Q: The target is a single-stranded DNA-binding protein from a Thermoproteota archaeon: MFVKVNELTPDMNEVNIKVRVLEAGELKEIQTFRGERTLSEAVVGDETGRITLTLWGEHAGKVSAGDAIEIKNGYTRVFRGELRLNLGSRGTIEKIADSEVPSIEEVPEISPQVPEGYEPRRRGGRDFRRGRSYSRRRY

The starting design is an 83-residue minibinder: QTPEERFVRFLRFLDGEEEATPEDERFLGALERLSSEAEFEYFIEAQLDVLHDELGPRLHRKYRRDFRRRLERVWRRAQRRRQ

Predicted starting complex, target first:
């Protein structure tokens, strides 16, 4: 099921979305517990808003400003109070027709907001002093 | 060895219950050299992405908090040793 940028919320999985690439950043490398990984960051949007997209691994560096793209099986996470879209090895990206998404100038300068009071999702243990029962889908 | 078994072995390594491989040592070096909270947060996001890719969303949810907590503990110790 396809969604719009303004429908994105924290900790979504299996995100399918069509967006215009507004900006595309340079490749970066970072050490992981499974070796070095590449990534790049882009700003993408549709008629409802814009969001930062992190492209991991094989997807890194594969977009340019102006591209119209379709993402399948992306995911969202909150990073330093900002909601971000991510595309890892379990997801796909394809270029699509320009008519399927707005032009750069038509993308609002609005981004989806992290809900006030948001706490990262937790699974398993709890902060022993809090005893919270929020969703086990925590980050 | 399954992906989950490989990851559990890595957790045991972080707890000092397994010998370090050369890759484990490179990882610890990178983690311990992080000098700011921003660098640490960026580093953690990369690790959690790899965890998601290797184990899938269900097992990622199972381990992500424990994994972050252990990495943070290692990083905090390294920060304390510097001052």
């Amino acid at each position: 099921m396809f969604v719009k940028v303004n429908e994105l919320t924290p900790d979504m999985n299996e995100v399918n979305i069509k967006v215009r690439v507004l900006e595309a950043g340079e490749l970066k490398e970072i050490q992981t517990f499974r070796g070095e990984r590449t990534l790049s960051e882009a700003v993408v949007g549709d008629e409802t808003g814009r969001i930062t997209l992190t492209l991991w691994g094989e997807h890194a560096g594969k977009v340019s400003a102006g591209d119209a793209i379709e993402i399948k099986n992306g995911y969202t996470r909150v990073f330093r109070g900002e909601l971000r879209l991510n595309l890892g090895s379990r997801g796909t990206i394809e270029k699509i027709a320009d008519s399927e998404v707005p032009s750069i100038e038509e993308v609002p300068e609005i981004s989806p907001q992290v809900p006030e009071g948001y706490e990262p999702r937790r699974r398993g243990g709890r902060d022993f002093r809090r005893g919270r029962s929020y969703s086990r889908r925590r980050y | 060895q399954t992906p989950e078994e490989r990851f559990v072995r890595f957790l045991r390594f972080l707890d000092g219950e397994e010998e370090a491989t050369p890759e484990d040592e490179r990882f610890l070096g990178a983690l311990e050299r992080l000098s700011s909270e921003a660098e640490f947060e960026y580093f953690i996001e990369a690790q959690l992405d790899v965890l998601h890719d290797e184990l899938g969303p269900r097992l990622h949810r199972k381990y992500r908090r424990d994994f972050r907590r252990r990495l943070e503990r290692v990083w905090r110790r390294a920060q304390r040793r510097r001052q």

How does it sit?

A: Helix 3 does most of the work, running from target Phe79 past Trp56 and Arg37 to Arg90. Phenylalanines from the other three helices gather around target Phe33, in a loop. The structures and binding outcomes here are all computed, not measured.

Q: That design is our first reference. Binder Asp49 touches target Trp56 and hydrogen-bonds to Tyr75. Does changing aspartate 49 to arginine leave less predicted affinity?

A: No, it retains about the same, so the reference stays. The pose shifts, and Arg49 lies against target Trp56, Tyr75 and Arg77. Repulsion from that arginine may offset a new salt bridge between binder Glu54 and target Arg37.

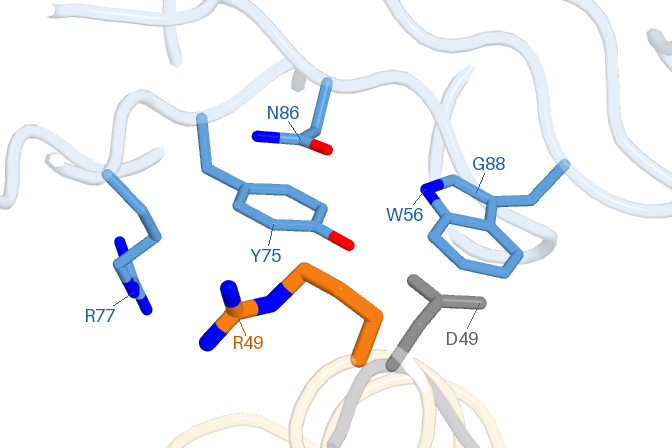
Aspartate 49 to arginine, with the old side chain gray, the new one orange, and target residues including Trp56, Tyr75 and Arg77 blue. These views use one predicted model apiece and draw its polar contacts as dashes; the description keeps to bonds found in a majority of the models.

Q: Binder Arg65 rests against target Arg122 and Arg123. What's the predicted effect of arginine 65 to lysine?

A: Neutral. Lys65 touches target Arg121 instead, still a positive charge among arginines, which may be why little changes.

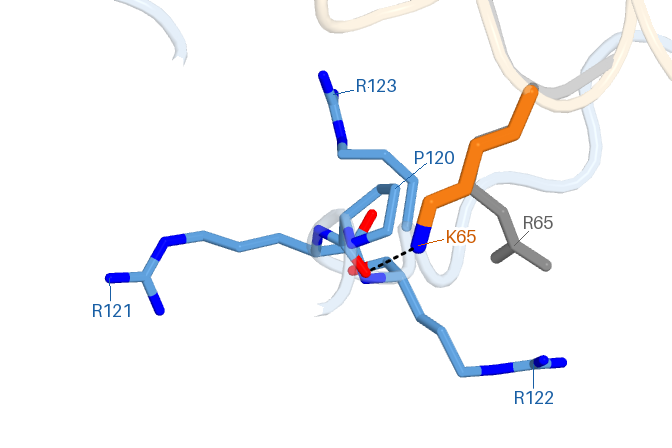
Arginine 65 to lysine, overlaid near target Arg121, Arg122 and Arg123.

Q: Binder Gln47 hydrogen-bonds to the backbone of target Gln31 and Phe33 and touches Thr32. If the reference acquires glutamine 47 to tryptophan, which way would binding move?

A: Far downward, the predictions say. The mutant has no reliable pose to inspect. Presumably the bulky ring cannot fit where the amide meets the target backbone.

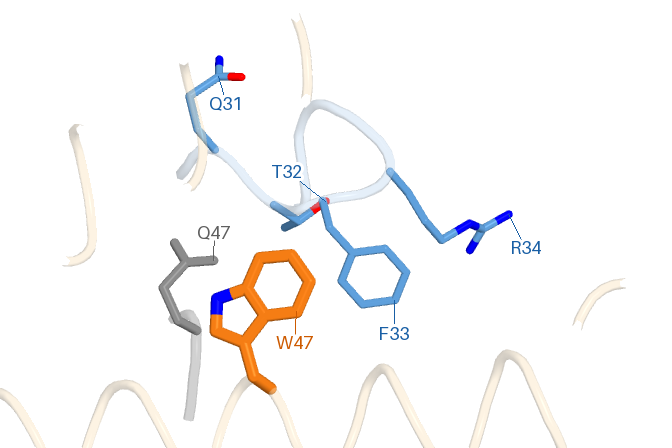
Glutamine 47 to tryptophan, with target Gln31, Thr32 and Phe33.

Q: Binder Arg64 has no lasting target contact. True or false: with arginine 64 to tyrosine, the binder no longer binds as well.

A: False; it is predicted to bind about as well. Tyr64 touches and hydrogen-bonds to target Arg121, but that contact apparently adds little.

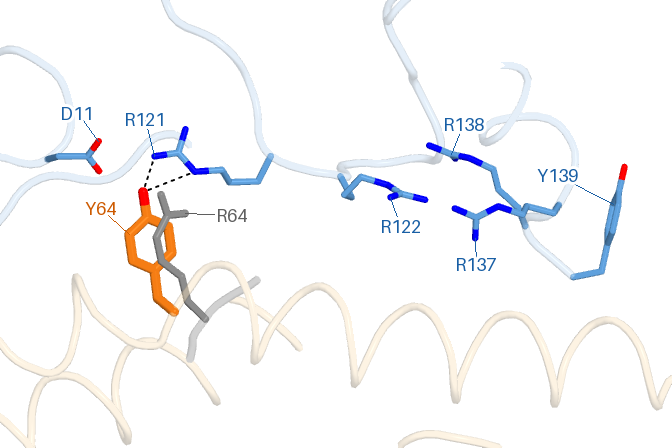
Arginine 64 to tyrosine, with target Asp11, Arg121 and Arg122.

Q: Binder Val50 nestles among target Thr32, Phe33, Arg34 and Arg37. Does the valine 50 to proline mutant retain less affinity?

A: Yes, it is predicted to retain less. Pro50 loses target Arg34, and binder His52 loses its backbone hydrogen bond to target Arg90. Proline lacks a backbone amide hydrogen and probably distorts helix 3.

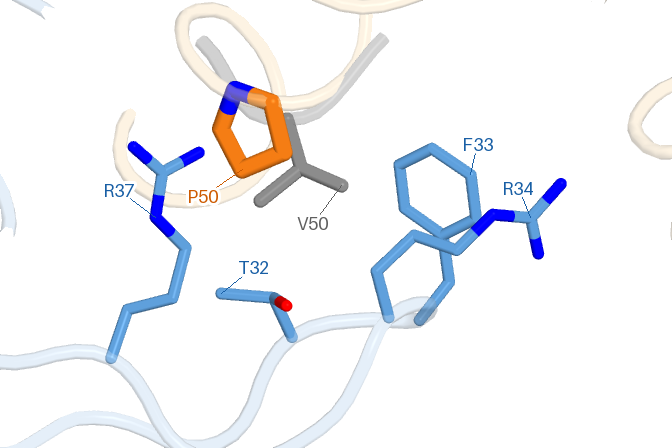
Valine 50 to proline, with target Thr32, Phe33, Arg34 and Arg37.

Q: Binder Leu55 only grazes target Arg90. What does leucine 55 to tryptophan do to modelled binding?

A: The effect is neutral. Trp55 reaches target Phe33 and Arg34, while binder His52 and Asp53 lose backbone hydrogen bonds to target Arg90. Gains and losses may cancel.

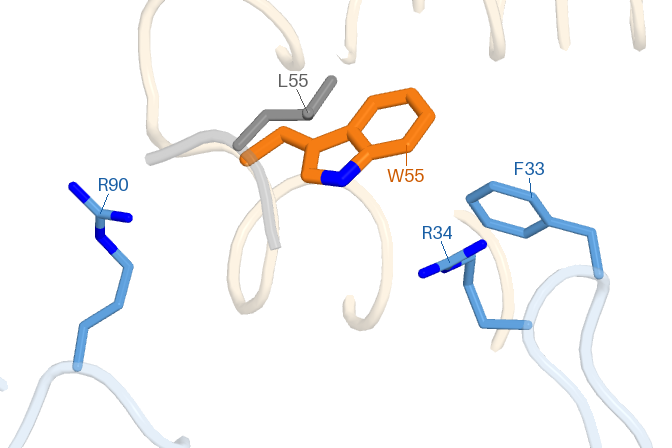
Leucine 55 to tryptophan, with target Phe33, Arg34 and Arg90.

Q: Binder Phe10 leans on target Phe33, while binder Arg64 has no regular partner. Suppose we combine phenylalanine 10 to leucine with arginine 64 to serine: where does binding go?

A: Probably nowhere; the prediction stays flat. Leu10 still meets target Phe33 and Ser64 remains unengaged, suggesting position 10 needs no aromatic ring.

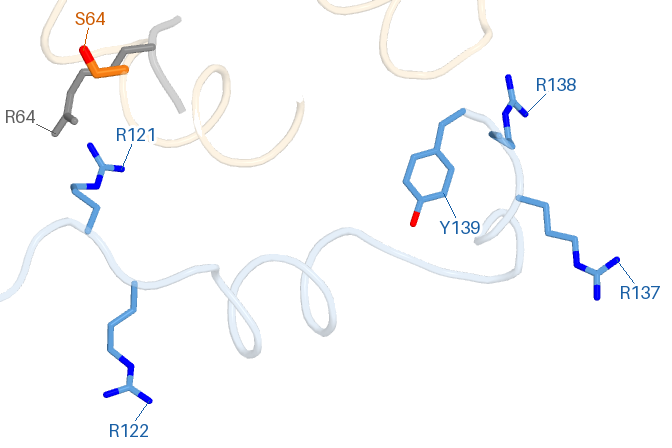
Arginine 64 to serine, with target Arg121 and Arg122.

Q: Binder Arg6 makes a backbone hydrogen bond to target Arg34, with their positive charges close. True or false: arginine 6 to histidine weakens binding.

A: False; computed binding is about level. In a shifted pose, His6 touches and hydrogen-bonds to target Arg34. The repulsion it removes seems to cost little.

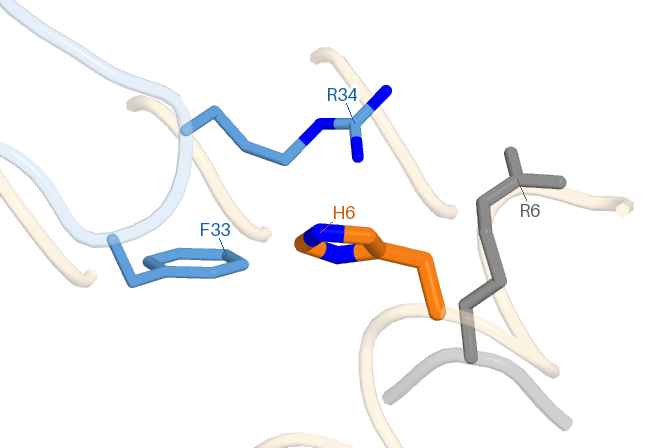
Arginine 6 to histidine, with target Phe33 and Arg34.

Q: Binder Glu23 touches target Arg34 and hydrogen-bonds to the Gly35 backbone; binder Lys62 has no stable contact. With glutamate 23 to glutamine and lysine 62 to tyrosine, is less affinity retained?

A: No, the mutant is predicted to hold more, and it becomes the reference. Gln23 keeps only target Arg34, while Tyr62 lies along target Arg123, Gly124, Gly125 and Phe128, hydrogen-bonding to the Gly124 backbone. The pose shifts, and binder Glu45 and Asp49 gain salt bridges to target Arg77 and Arg37, respectively. These contacts may explain the gain, but neither edit can take the credit alone.

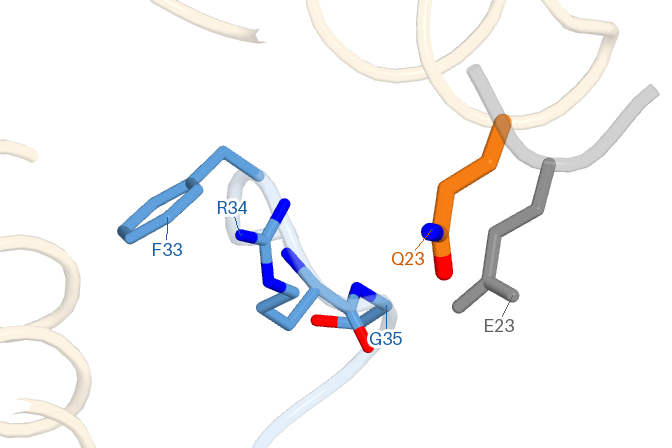
Glutamate 23 to glutamine, with target Phe33, Arg34 and Gly35.

Q: Binder Gln47 still bonds to the backbone of target Gln31 and Phe33. What's the predicted effect of glutamine 47 to asparagine?

A: Positive, and the edit is carried forward. Asn47 touches target Thr32 and Phe33, keeping only the hydrogen bond to the Phe33 backbone. Taken with the tryptophan result, this suggests a tight site that suits a short amide.

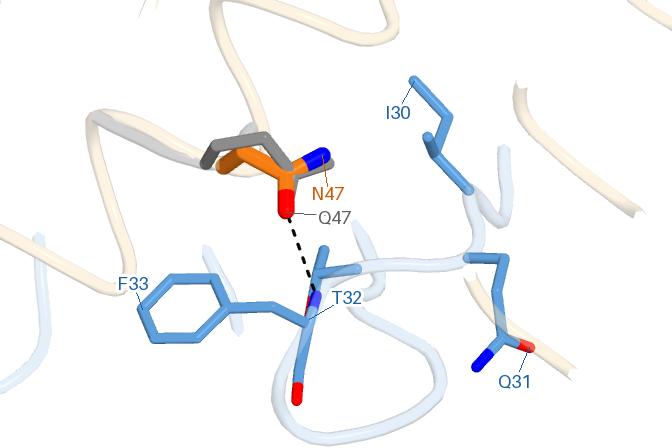
Glutamine 47 to asparagine, with target Gln31, Thr32 and Phe33.

Q: Binder Glu41 touches target Phe79 and Arg80, and binder Arg65 touches target Arg122. Which way would glutamate 41 to aspartate plus arginine 65 to tryptophan move binding?

A: It is expected to stay flat. Asp41 adds a salt bridge to target Arg80, and Trp65 spreads over target Pro120, Arg121 and Arg122. The extra contacts bring no evident benefit, and neither edit is kept.

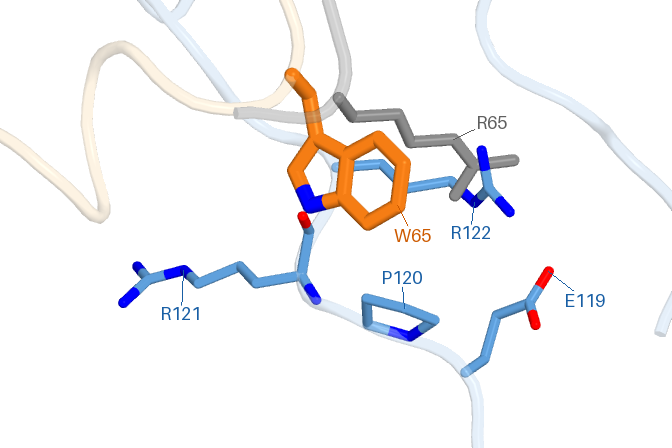
Arginine 65 to tryptophan, with target Pro120, Arg121 and Arg122.

Q: Back to binder Phe10, against target Phe33. True or false: with phenylalanine 10 to alanine, it no longer binds as well as the reference.

A: False; it is predicted to bind better, and this is the new reference. Ala10 still touches target Phe33, so the contacts don't explain the gain. Perhaps alanine relieves crowding that leucine does not.

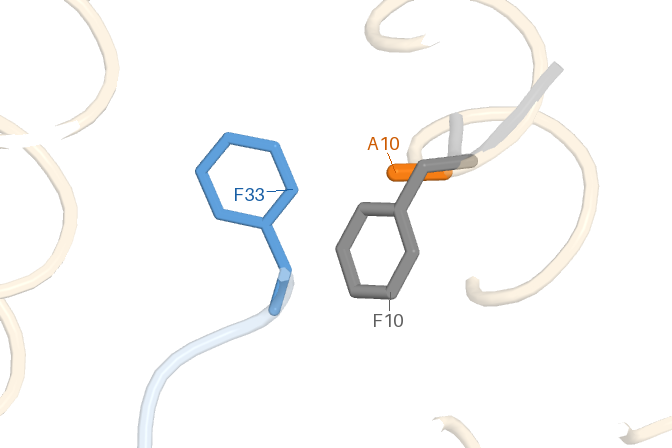
Phenylalanine 10 to alanine, overlaid beside target Phe33.

Q: Binder Arg61 brushes target Asp11, and binder Phe67 rests on target Phe33. Do arginine 61 to tryptophan and phenylalanine 67 to tyrosine together lower affinity?

A: No, modelled affinity is about the same. Trp61 finds no consistent partner, and Tyr67 keeps target Phe33, as a similar ring might. Elsewhere, contacts are both gained and lost.

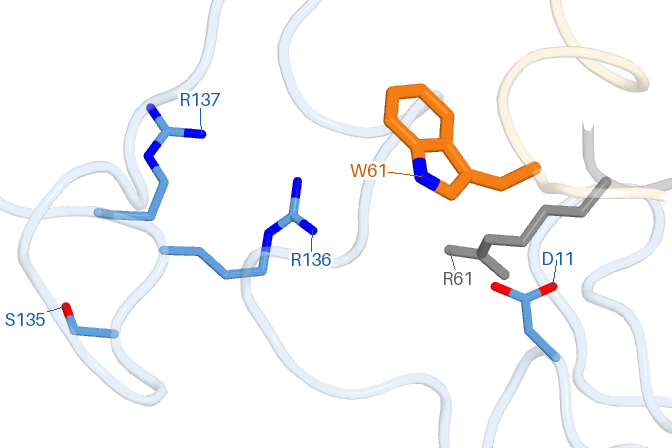
Arginine 61 to tryptophan, with target Asp11, Arg136 and Arg137.

Q: Binder Arg65 now scarcely reaches target Arg122. What's the computed effect of arginine 65 to glutamate?

A: Neutral. Glu65 touches target Pro120 and forms no salt bridge. Positive, aromatic and negative replacements all fare alike here, so this position seems to matter little.

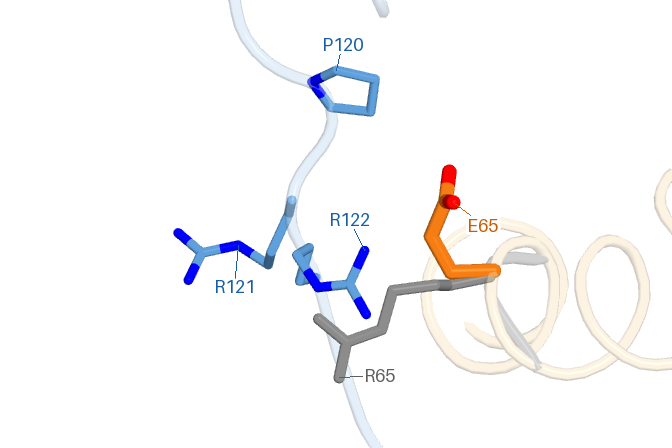
Arginine 65 to glutamate, overlaid near target Pro120, Arg121 and Arg122.

Q: Binder Glu41 lies against target Phe79 and Arg80. If the reference acquires glutamate 41 to aspartate alone, where does predicted binding move?

A: Probably nowhere. Asp41 keeps both contacts and again forms the salt bridge to target Arg80. The cost of pulling those charges from water may offset their attraction.

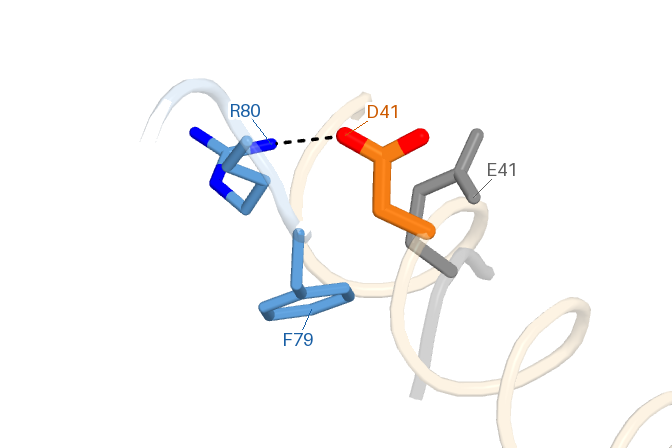
Glutamate 41 to aspartate, with target Phe79 and Arg80.

Q: Binder Tyr42 sits against target Leu39 and Phe79 and hydrogen-bonds to the target's own Glu41. True or false: tyrosine 42 to isoleucine weakens binding.

A: True, it is predicted to bind far less well. Ile42 loses those partners and touches only target Ile30. A short, branched side chain likely cannot replace the ring's reach or the hydroxyl's hydrogen bond.

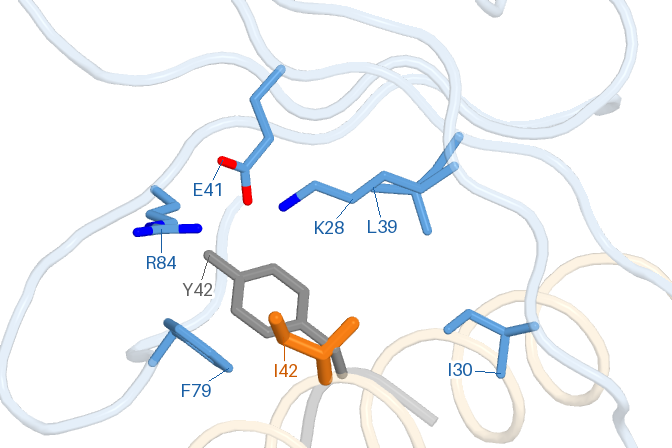
Tyrosine 42 to isoleucine, with target Ile30, Leu39, Glu41 and Phe79.

Q: Binder Asp49 pairs with target Arg37, touches Trp56 and hydrogen-bonds to Tyr75. Binder Gly56, in a loop, skims target Arg90. Does a mutant with aspartate 49 to threonine and glycine 56 to aspartate retain less affinity?

A: Yes, far less by prediction. Thr49 keeps target Trp56 and hydrogen-bonds to Arg37, but loses the salt bridge and the Tyr75 bond. Binder Asp56 hardly engages the target, yet may strain the turn, since binder Pro57 and His60 also lose contacts. Either edit could be responsible, and arginine's tolerance at 49 in the starting design cautions against blaming the lost acid alone.

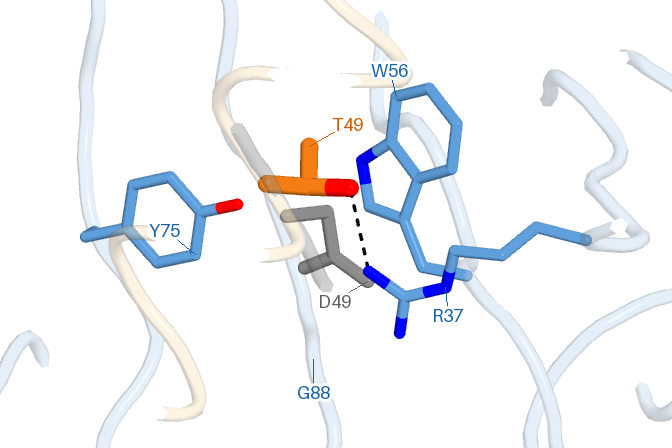
Aspartate 49 to threonine, with target Arg37, Trp56 and Tyr75.

Q: Binder Asp66 has no persistent target contact. Which direction would aspartate 66 to glutamate take binding?

A: Most likely neither; the prediction is flat. The longer Glu66 reaches target Phe128, apparently too peripheral a contact to help.

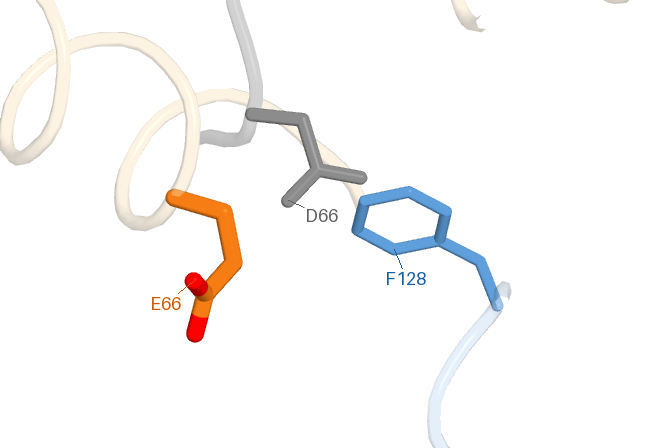
Aspartate 66 to glutamate, with target Phe128.

Q: Binder Arg26 lies against target Gln31. True or false: with arginine 26 to valine, binding falls below the reference.

A: False; it is expected to bind about as well. Val26 also touches target Gln31, so that contact seems to need neither length nor charge.

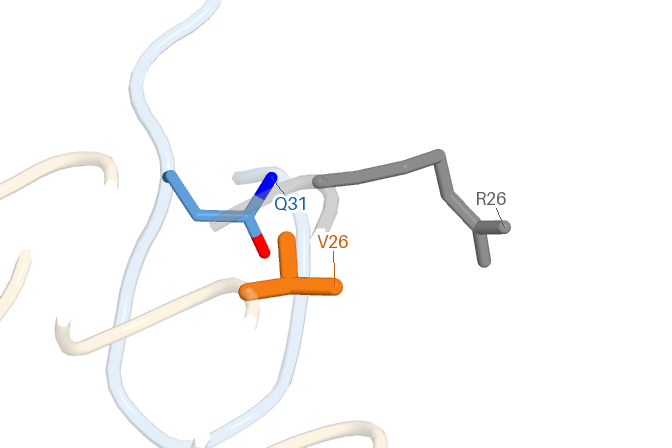
Arginine 26 to valine, with target Gln31.

Q: Which design comes out best overall?

A: The current reference, predicted to bind far better than the start, with a confidently modelled interface. It carries phenylalanine 10 to alanine, glutamate 23 to glutamine, glutamine 47 to asparagine and lysine 62 to tyrosine: QTPEERFVRALRFLDGEEEATPQDERFLGALERLSSEAEFEYFIEANLDVLHDELGPRLHRYYRRDFRRRLERVWRRAQRRRQ

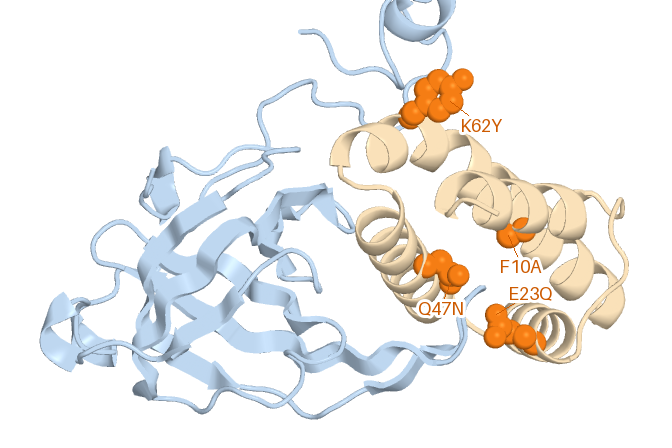
The final complex, with the target pale blue, the binder pale orange and side chains that differ from the start as orange spheres.

Q: What does this target want from a binder?

A: The predictions favor an intact helix 3, with tyrosine at 42 against target Leu39, Glu41 and Phe79, a short amide at 47 for the target Phe33 backbone, and valine at 50 against the same loop. They favor keeping binder Asp49, paired with target Arg37, together with Gly56 in the binder's turn. Around target Phe33, they favor a small side chain at 10 alongside binder Phe7, Phe27 and Phe67. Binder Gln23 and Tyr62 help as a pair, although the tyrosine's contacts do not persist in the final model.

They disfavor bulk at 47, proline at 50, isoleucine at 42, and threonine at 49 combined with aspartate at 56. Extra contacts from binder positions 64 to 66, or a salt bridge from 41, bring no clear predicted gain.